# Side-chain recognition between a minibinder and a Sel1 repeat protein

The starting design is a 68-residue minibinder that lies against a Sel1 repeat protein from Alphaproteobacteria, meeting its largely helical surface with three helices and a connecting loop. All structures and changes in binding described here are computed predictions, unconfirmed by measurement.

Target sequence: MSFIAQIDDQMEQIIRLVHVDRAQGLKALQRLAEQGDRSAIDFLGRYLSEEEETTDLALPWLRKADEFASPDAAWNLAMIARGRGSVDEMRHWIDRAADLGEEDAAAIRENNYDVDAFLASLSE

Starting design: MLSNATEEEIVKIVRRYLKYRRYPGGGSPADPRAVFEILLRKVIGDDPEEEEEVWDNIDELEDLVYLR

Predicted complex (target, then binder):
Amino acid sequence: MSFIAQIDDQMEQIIRLVHVDRAQGLKALQRLAEQGDRSAIDFLGRYLSEEEETTDLALPWLRKADEFASPDAAWNLAMIARGRGSVDEMRHWIDRAADLGEEDAAAIRENNYDVDAFLASLSE
Amino acid sequence: MLSNATEEEIVKIVRRYLKYRRYPGGGSPADPRAVFEILLRKVIGDDPEEEEEVWDNIDELEDLVYLR
């Protein structure tokens, strides 16, 4: 019995709860993330960053996830910076995501940090 | 008609789309939905009914992305 298997079961239950009863699911998710569960921190940061009105609430969680080298967290921090017009911060987080193995970030860095050009090139 | 390989490619396209859907960029000219519709058609082929089913069920496909 591994610690990871036990955490996976609890996270699965919480994620299912988020989709059935958002308020109760997010409450449970936040409690687990406050206890330091890396999967909960990573998911919570990503989930809260999906809507503009909760993006500021996502930032502390995304920064915590970056501390344990989450490529998704670095990607989302880059996209938040991009949406806010913070070009230098966007490039920093694109570099970080690419270093952590995020494939789109690596390609974007090679293409002069042009996210729009890269996105458009996917359909060519 | 779908194989496991085709379903995996659809899931990959959805995961990629979700990376851009929520952050279209301030003043970005590229529309993520339009780009990923083209990518999806390359995998599904000329099957408008199946294509529409993917977009109609995007929330269920998101569960595949968030489960770890």
């Amino acid at each position: 019995m591994s610690f990871i298997a036990q955490i996976d079961d609890q996270m699965e239950q919480i994620i299912r709860l988020v989709h059935v009863d958002r308020a109760q699911g997010l409450k449970a998710l936040q409690r687990l993330a406050e206890q330091g569960d890396r999967s909960a921190i990573d998911f919570l940061g990503r989930y809260l960053s999906e809507e503009e009105e909760t993006t500021d609430l996502a930032l502390p969680w995304l920064r915590k996830a970056d501390e344990f080298a989450s490529p998704d967290a670095a990607w989302n921090l880059a996209m938040i910076a991009r949406g806010r017009g913070s070009v230098d911060e966007m490039r920093h987080w694109i570099d970080r995501a690419a270093d952590l193995g995020e494939e789109d970030a690596a390609a974007i860095r090679e293409n002069n940090y042009d996210v729009d050009a890269f996105l458009a090139s996917l359909s060519e | 008609m779908l194989s496991n390989a085709t379903e995996e490619e659809i899931v990959k396209i959805v995961r990629r789309y979700l990376k851009y859907r929520r952050y279209p960029g301030g003043g970005s000219p590229a529309d993520p939905r339009a780009v990923f519709e083209i990518l999806l058609r390359k995998v599904i082929g000329d099957d408008p009914e199946e294509e529409e089913e993917v977009w109609d069920n995007i929330d269920e496909l998101e569960d595949l992305v968030y489960l770890r």

From binder helix 1, R16 and K19 form salt bridges with target D104, and K19 also engages target E102 and W75. Binder Y20 rests against target W75 and L119 and hydrogen bonds to D104. In the following loop, binder R22 pairs with target E50, while binder Y23 meets target S49, M79 and I80. Binder A30, P32, V35 and F36 gather around target L119, and helix 2 continues along target L122 to E124. From helix 3, binder D63 reaches target H19, and binder Y66 lies against target F43 and R46.

1. The variant combining Y23E, A30R and L39Q is predicted to be damaging. In the starting design, loop residue Y23 covers target M79 and I80, loop residue A30 touches target L119, and L39 of helix 2 meets target L122. Each mutation puts a charged or polar group opposite nonpolar surface, which may explain why the variant cannot be placed reliably on the target. Their separate effects are unknown.

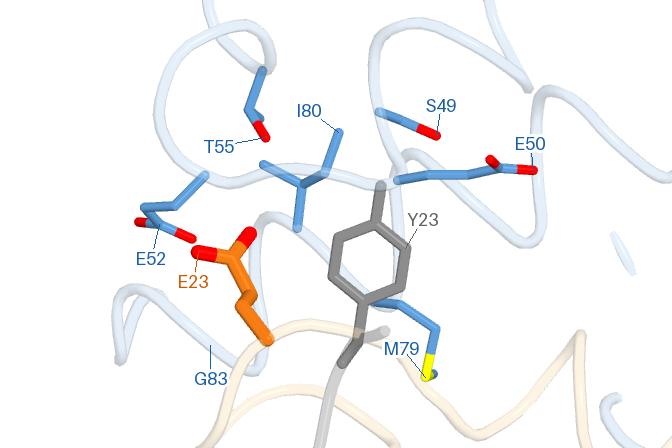
Y23E, overlaid on the earlier pose, with the old side chain in gray, the new one in orange, and target residues including S49, M79 and I80 in blue. In every panel, a dashed line is a polar contact in that particular model; the discussion ignores those that don't recur across predictions.

2. Y66P is inferior to the starting design by the score. The helix 3 tyrosine lies against target F43 and R46 and hydrogen bonds to target E50, whereas the proline variant has no dependable modelled pose. Proline lacks both the aromatic ring and a backbone amide hydrogen, so lost packing and a disturbed helix are both plausible causes.

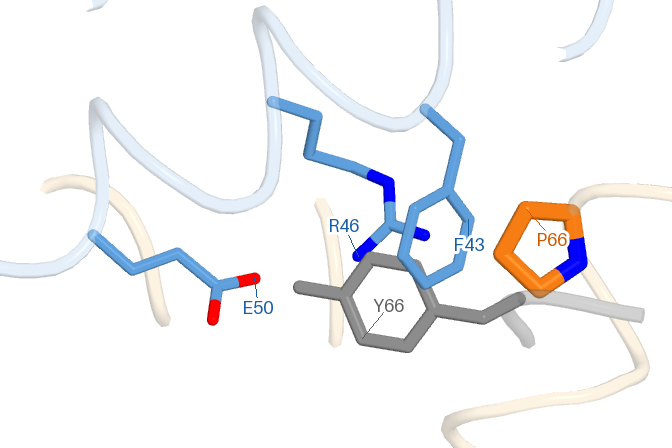
Y66P beside target F43, R46 and E50.

3. Y20F is predicted to boost binding and gives the new working design. Removing the hydroxyl from this helix 1 residue sacrifices a hydrogen bond to target D104, but the ring keeps target W75 and L119 and adds V115 and F118. A buried hydroxyl must repay the cost of leaving water, and this mostly hydrophobic pocket seems better served by a plain ring.

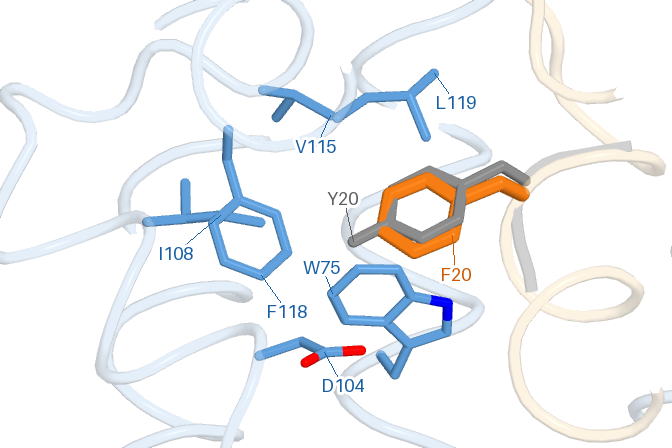
Y20F among target W75, D104, V115, F118 and L119.

4. A30N is predicted to be tolerated, but brings no gain and is not kept. The loop alanine sits against target D116 and L119, while asparagine only grazes these and A120. Its amide apparently finds no partner that would reward the added polarity.

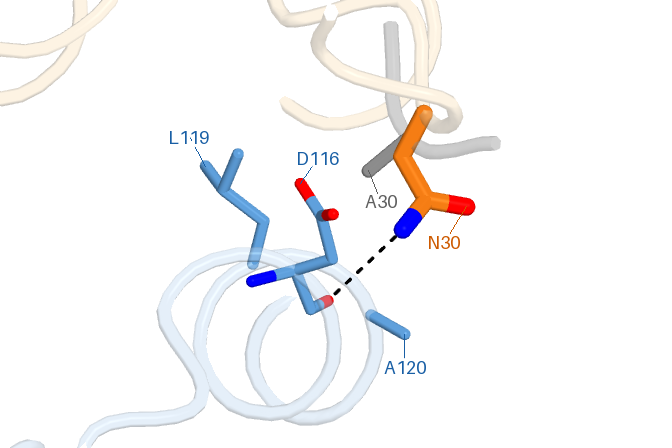
A30N near target D116, L119 and A120.

5. V35N is predicted to diminish binding and is dropped. Valine in helix 2 helps cover target L119, whereas asparagine lies against target S123 and the binder shifts. Although binder L61 gains target F3, binder F20 loses target V115, and binder S28 and P29 lose target D116. A nonpolar side chain here probably helps seat the neighboring interface as well.

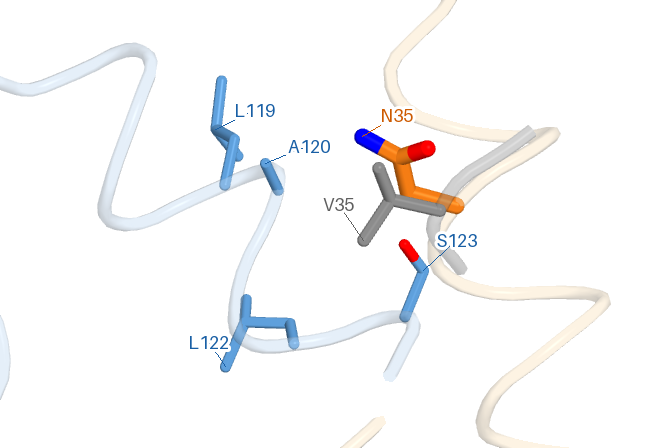
V35N with target L119, A120, L122 and S123.

6. D63S is about level with the working design by the score, so aspartate stays. This helix 3 residue only brushes target I15 and H19, and serine settles against I15. Nearby, binder Y66 and L67 gain contacts, but binder K42 loses its hydrogen bond to the backbone of target E124. The gains and the loss may offset one another.

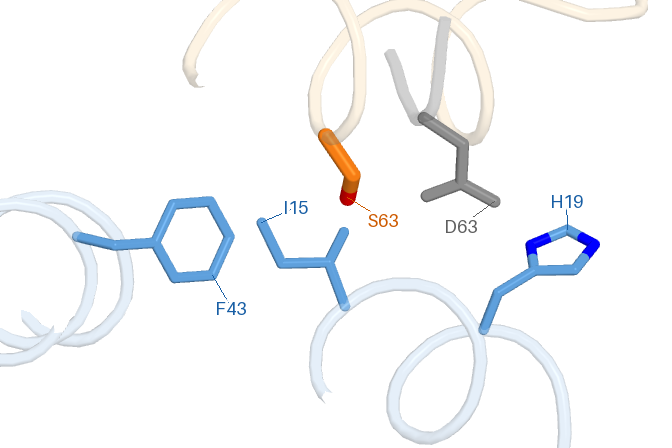
D63S beside target I15, H19 and F43.

7. Together, P32W, K42R and Y66M are predicted to be damaging, and the variant is set aside. In helix 2, tryptophan loses the contact that proline makes with target L119, although arginine extends hydrogen bonding along the backbone of target L122 to E124. In helix 3, methionine keeps target F43 and R46 but gives up I15 and the hydrogen bond to R46. The binder moves and its loop loses contacts with target D116 and L119, a likely cost that cannot be assigned to one mutation.

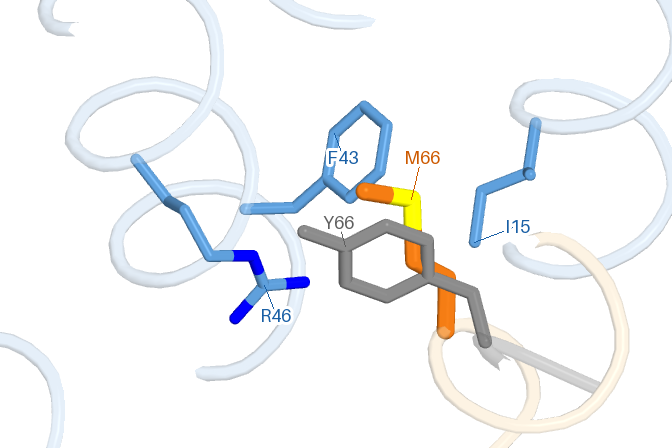
Y66M with target I15, F43 and R46.

8. The pair F20I and Y66E is far inferior by the score and is discarded. It removes the helix 1 ring that sits among target W75, V115, F118 and L119, and the helix 3 ring that lies on target I15, F43 and R46. No trustworthy pose remains. Branched isoleucine and charged glutamate presumably replace these broad surfaces poorly, though their shares of the loss are unresolved.

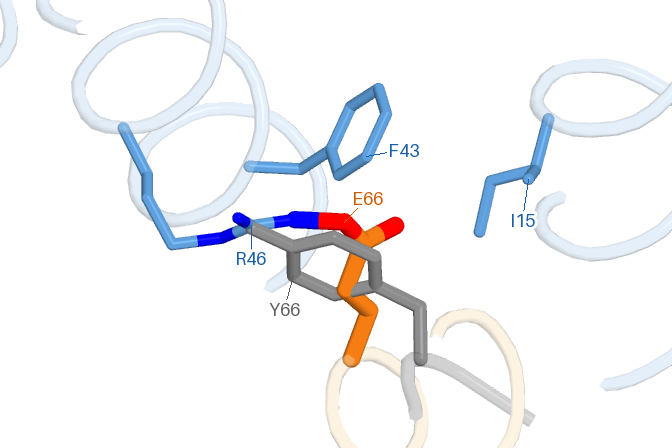
Y66E near target I15, F43 and R46.

9. V35W with Y66D is predicted to diminish binding, leaving the working design unchanged. Tryptophan in helix 2 retains target L119 and reaches L122. Aspartate in helix 3 keeps target F43 and hydrogen bonds to H19, but loses I15 and R46. Elsewhere, contacts with target W75, V115 and D116 are lost, so the added bulk, the missing ring or both may unsettle the wider fit.

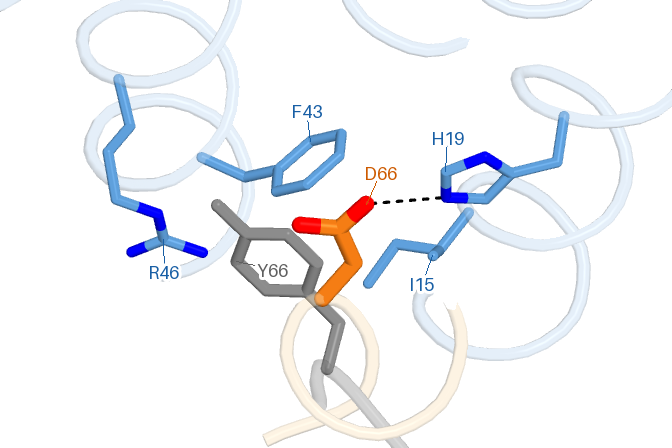
Y66D among target I15, H19, F43 and R46.

10. Y23H with A30V is predicted to be advantageous, and both loop mutations join the working design. Histidine preserves tyrosine's packing against target M79 and I80, adds S49, and hydrogen bonds to target N76, while a backbone hydrogen bond with target R82 disappears. Valine keeps alanine's contacts with target D116 and L119 and extends to A120. A compact polar ring and a slightly larger nonpolar group both seem suited to their sites, and either could supply the gain.

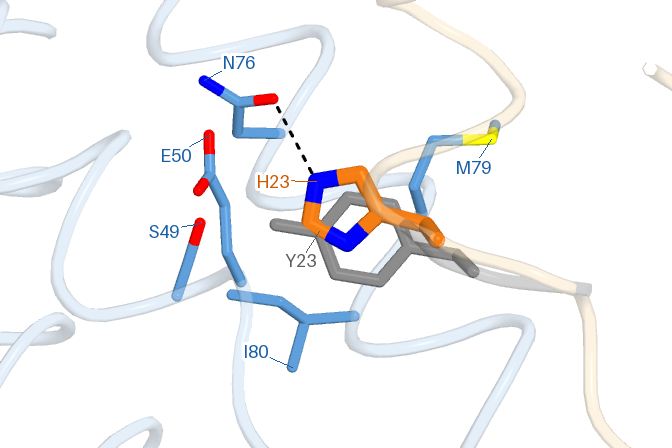
Y23H with target S49, N76, M79 and I80.

11. The combination of V14A, K42R and E60W is superior by the score and is carried forward. In helix 2, where lysine only skims the target, arginine lies against target S123 and hydrogen bonds to its backbone. In helix 3, tryptophan turns glutamate's glancing contact with target H19 into packing, plausibly through its broad ring. Position 14 in helix 1 has no lasting target contact before or after. The credit belongs to the set.

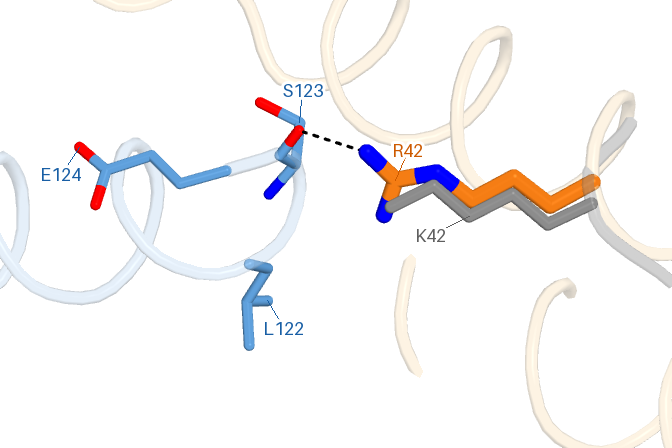
K42R beside target L122, S123 and E124.

12. E8R, V11I and R68Q together are predicted to be severely damaging and are rejected. In the working design, E8 of helix 1 has no persistent partner, nearby V11 touches target F3, and terminal R68 only grazes the target's amino-terminal region. The variant cannot be positioned with confidence. These sparse contacts do not explain so large a loss.

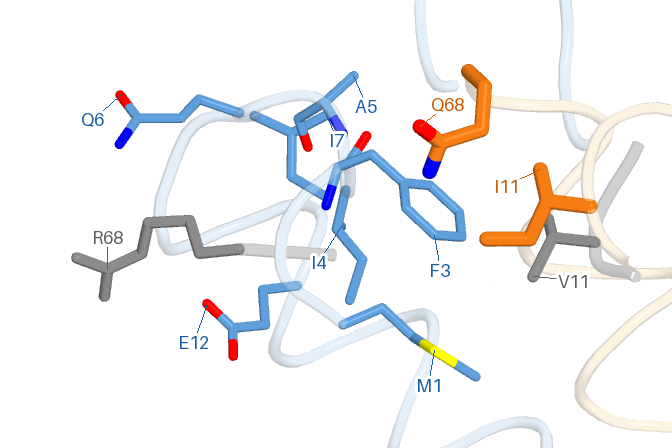
R68Q and V11I, overlaid on the earlier pose, near target F3, I4, A5, Q6 and E12.

13. V11K with F20Y is predicted to diminish binding sharply, and neither helix 1 mutation is kept. Lysine loses valine's contact with target F3. Tyrosine recovers the hydrogen bond to target D104 and touches L122 instead of V115, while binder H23 loses target I80. The result agrees with the preference for phenylalanine in variant 3, but placing a charge at position 11 may also contribute.

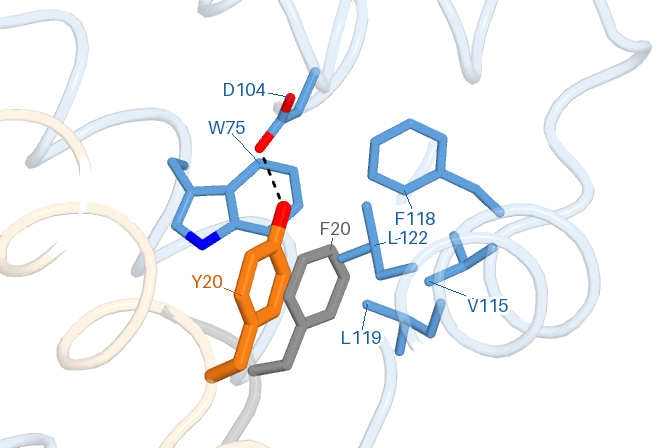
F20Y among target W75, D104, V115, F118, L119 and L122.

14. E62A is predicted to boost binding and enters the working design. The helix 3 glutamate forms a salt bridge with target R46 but also lies near the negative charge of target E50. Alanine makes no stable contact, and the binder resettles. Binder R21 pairs with target E50, while binder R22 leaves the like-charged target R46 and hydrogen bonds to target T55 and the S49 backbone. Relief of repulsion and the new contacts appear to outweigh the lost salt bridge.

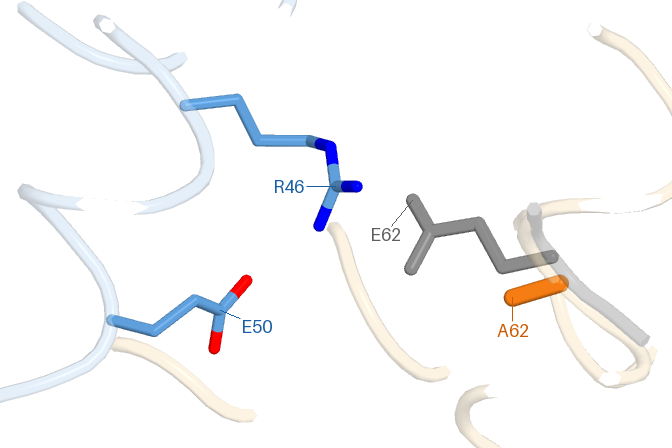
E62A near target R46 and E50.

15. F20N is far inferior by the score, so phenylalanine remains. Of the pocket formed by target W75, V115, F118 and L119, asparagine touches only L119. Binder P32, D63 and Y66 also lose contacts, despite gains at binder L18 and W60. This single mutation suggests that helix 1 depends on a large hydrophobic group here, for which a small polar amide cannot substitute.

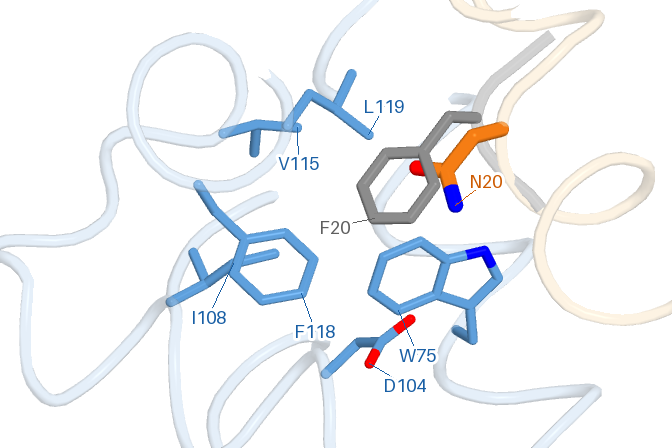
F20N with target W75, D104, V115, F118 and L119.

16. E8R, L18K and R22P are predicted to be tolerated together, without advantage, and the variant is not adopted. In helix 1, position 8 still has no steady partner, while lysine replaces leucine's faint contacts with a salt bridge to target E50. In the loop, proline gives up arginine's contacts with target S49, E50 and T55. Binder R21 also loses its bridge to target E50, so the variant seems mainly to trade one set of interactions for another.

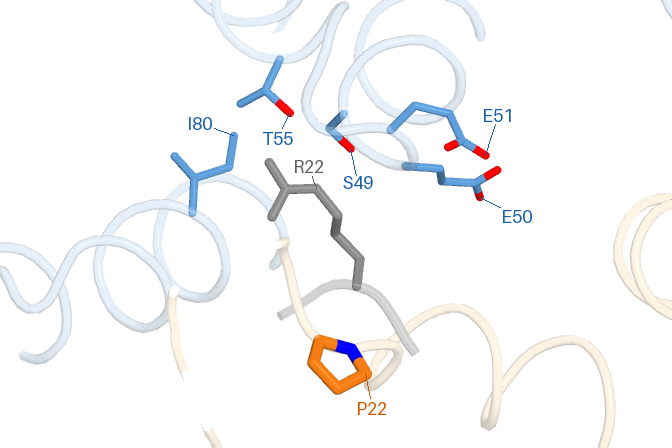
R22P beside target S49, E50 and T55.

17. R22P with G25P is predicted to be advantageous, and both loop mutations are retained. Binder P22 rests on target E50 without arginine's hydrogen bonds. Binder P25 meets target R82, where glycine had only brushed target G83. Between them, binder H23 gains target T55, I80 and a hydrogen bond to the S49 backbone. Prolines restrict backbone motion and may hold this loop in a suitable shape, although neither mutation is tested alone.

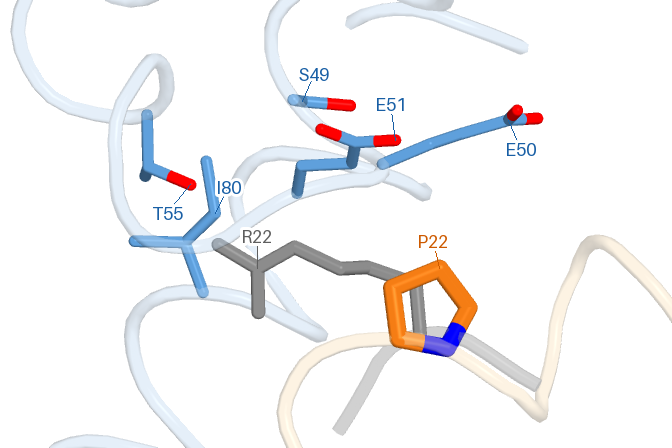
R22P with target S49, E50, E51, T55 and I80.

18. L18K with I38K is essentially neutral by the score and is not carried forward. In helix 1, lysine turns a marginal contact with target E50 into a salt bridge, but also approaches the positive target R46, which may cancel the benefit. In helix 2, lysine lies against target S123 as isoleucine does, while binder F36 loses target L122.

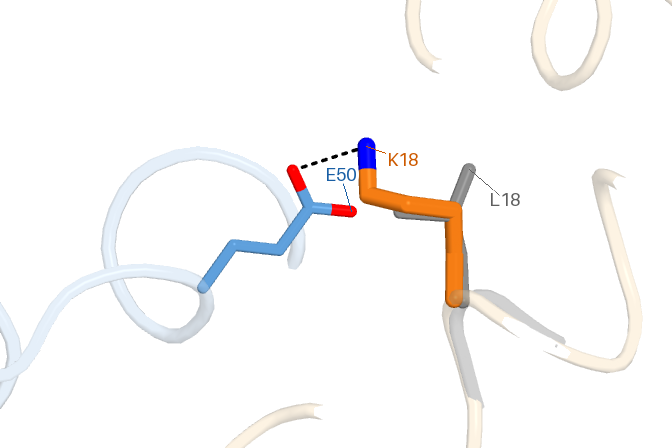
L18K beside target E50.

The best design overall is variant 17, which carries V14A, Y20F, R22P, Y23H, G25P, A30V, K42R, E60W and E62A. It is far superior to the starting design by the score, and its interface is predicted with confidence.

Final design: MLSNATEEEIVKIARRYLKFRPHPPGGSPVDPRAVFEILLRRVIGDDPEEEEEVWDNIDWLADLVYLR

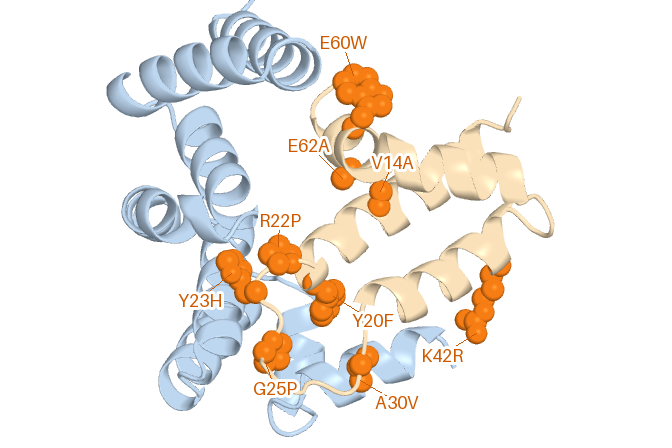
The final complex, with the target in pale blue, the binder in pale orange, and side chains that differ from the start as orange spheres.

The predictions favor a binder built around the hydrophobic surface of target W75, V115, F118, L119 and L122. Phenylalanine is the preferred residue among those tried at binder position 20, supported by compact nonpolar side chains at 30, 32 and 35 around target L119, and by binder F36 and L39 on target L122. At the edge of this patch, basic binder residues R16 and K19 complement the acidic pair of target E102 and D104. A second packing site places binder Y66 on target I15 and F43, and every variant that replaces this ring fares worse.

Around these sites, the favored combinations include binder H23 against target M79 and I80, loop prolines at 22 and 25, binder R42 at the backbone of target S123, and binder W60 on target H19, though none is tested singly. The predictions disfavor small polar residues at binder positions 20 and 35, a ring hydroxyl at 20, and proline at 66. They also advise care with charges near target R46 and E50, where a side chain attracted to one can be repelled by the other: uncharged alanine is preferred to glutamate at binder position 62, and variants with lysine at 18 bring no net gain.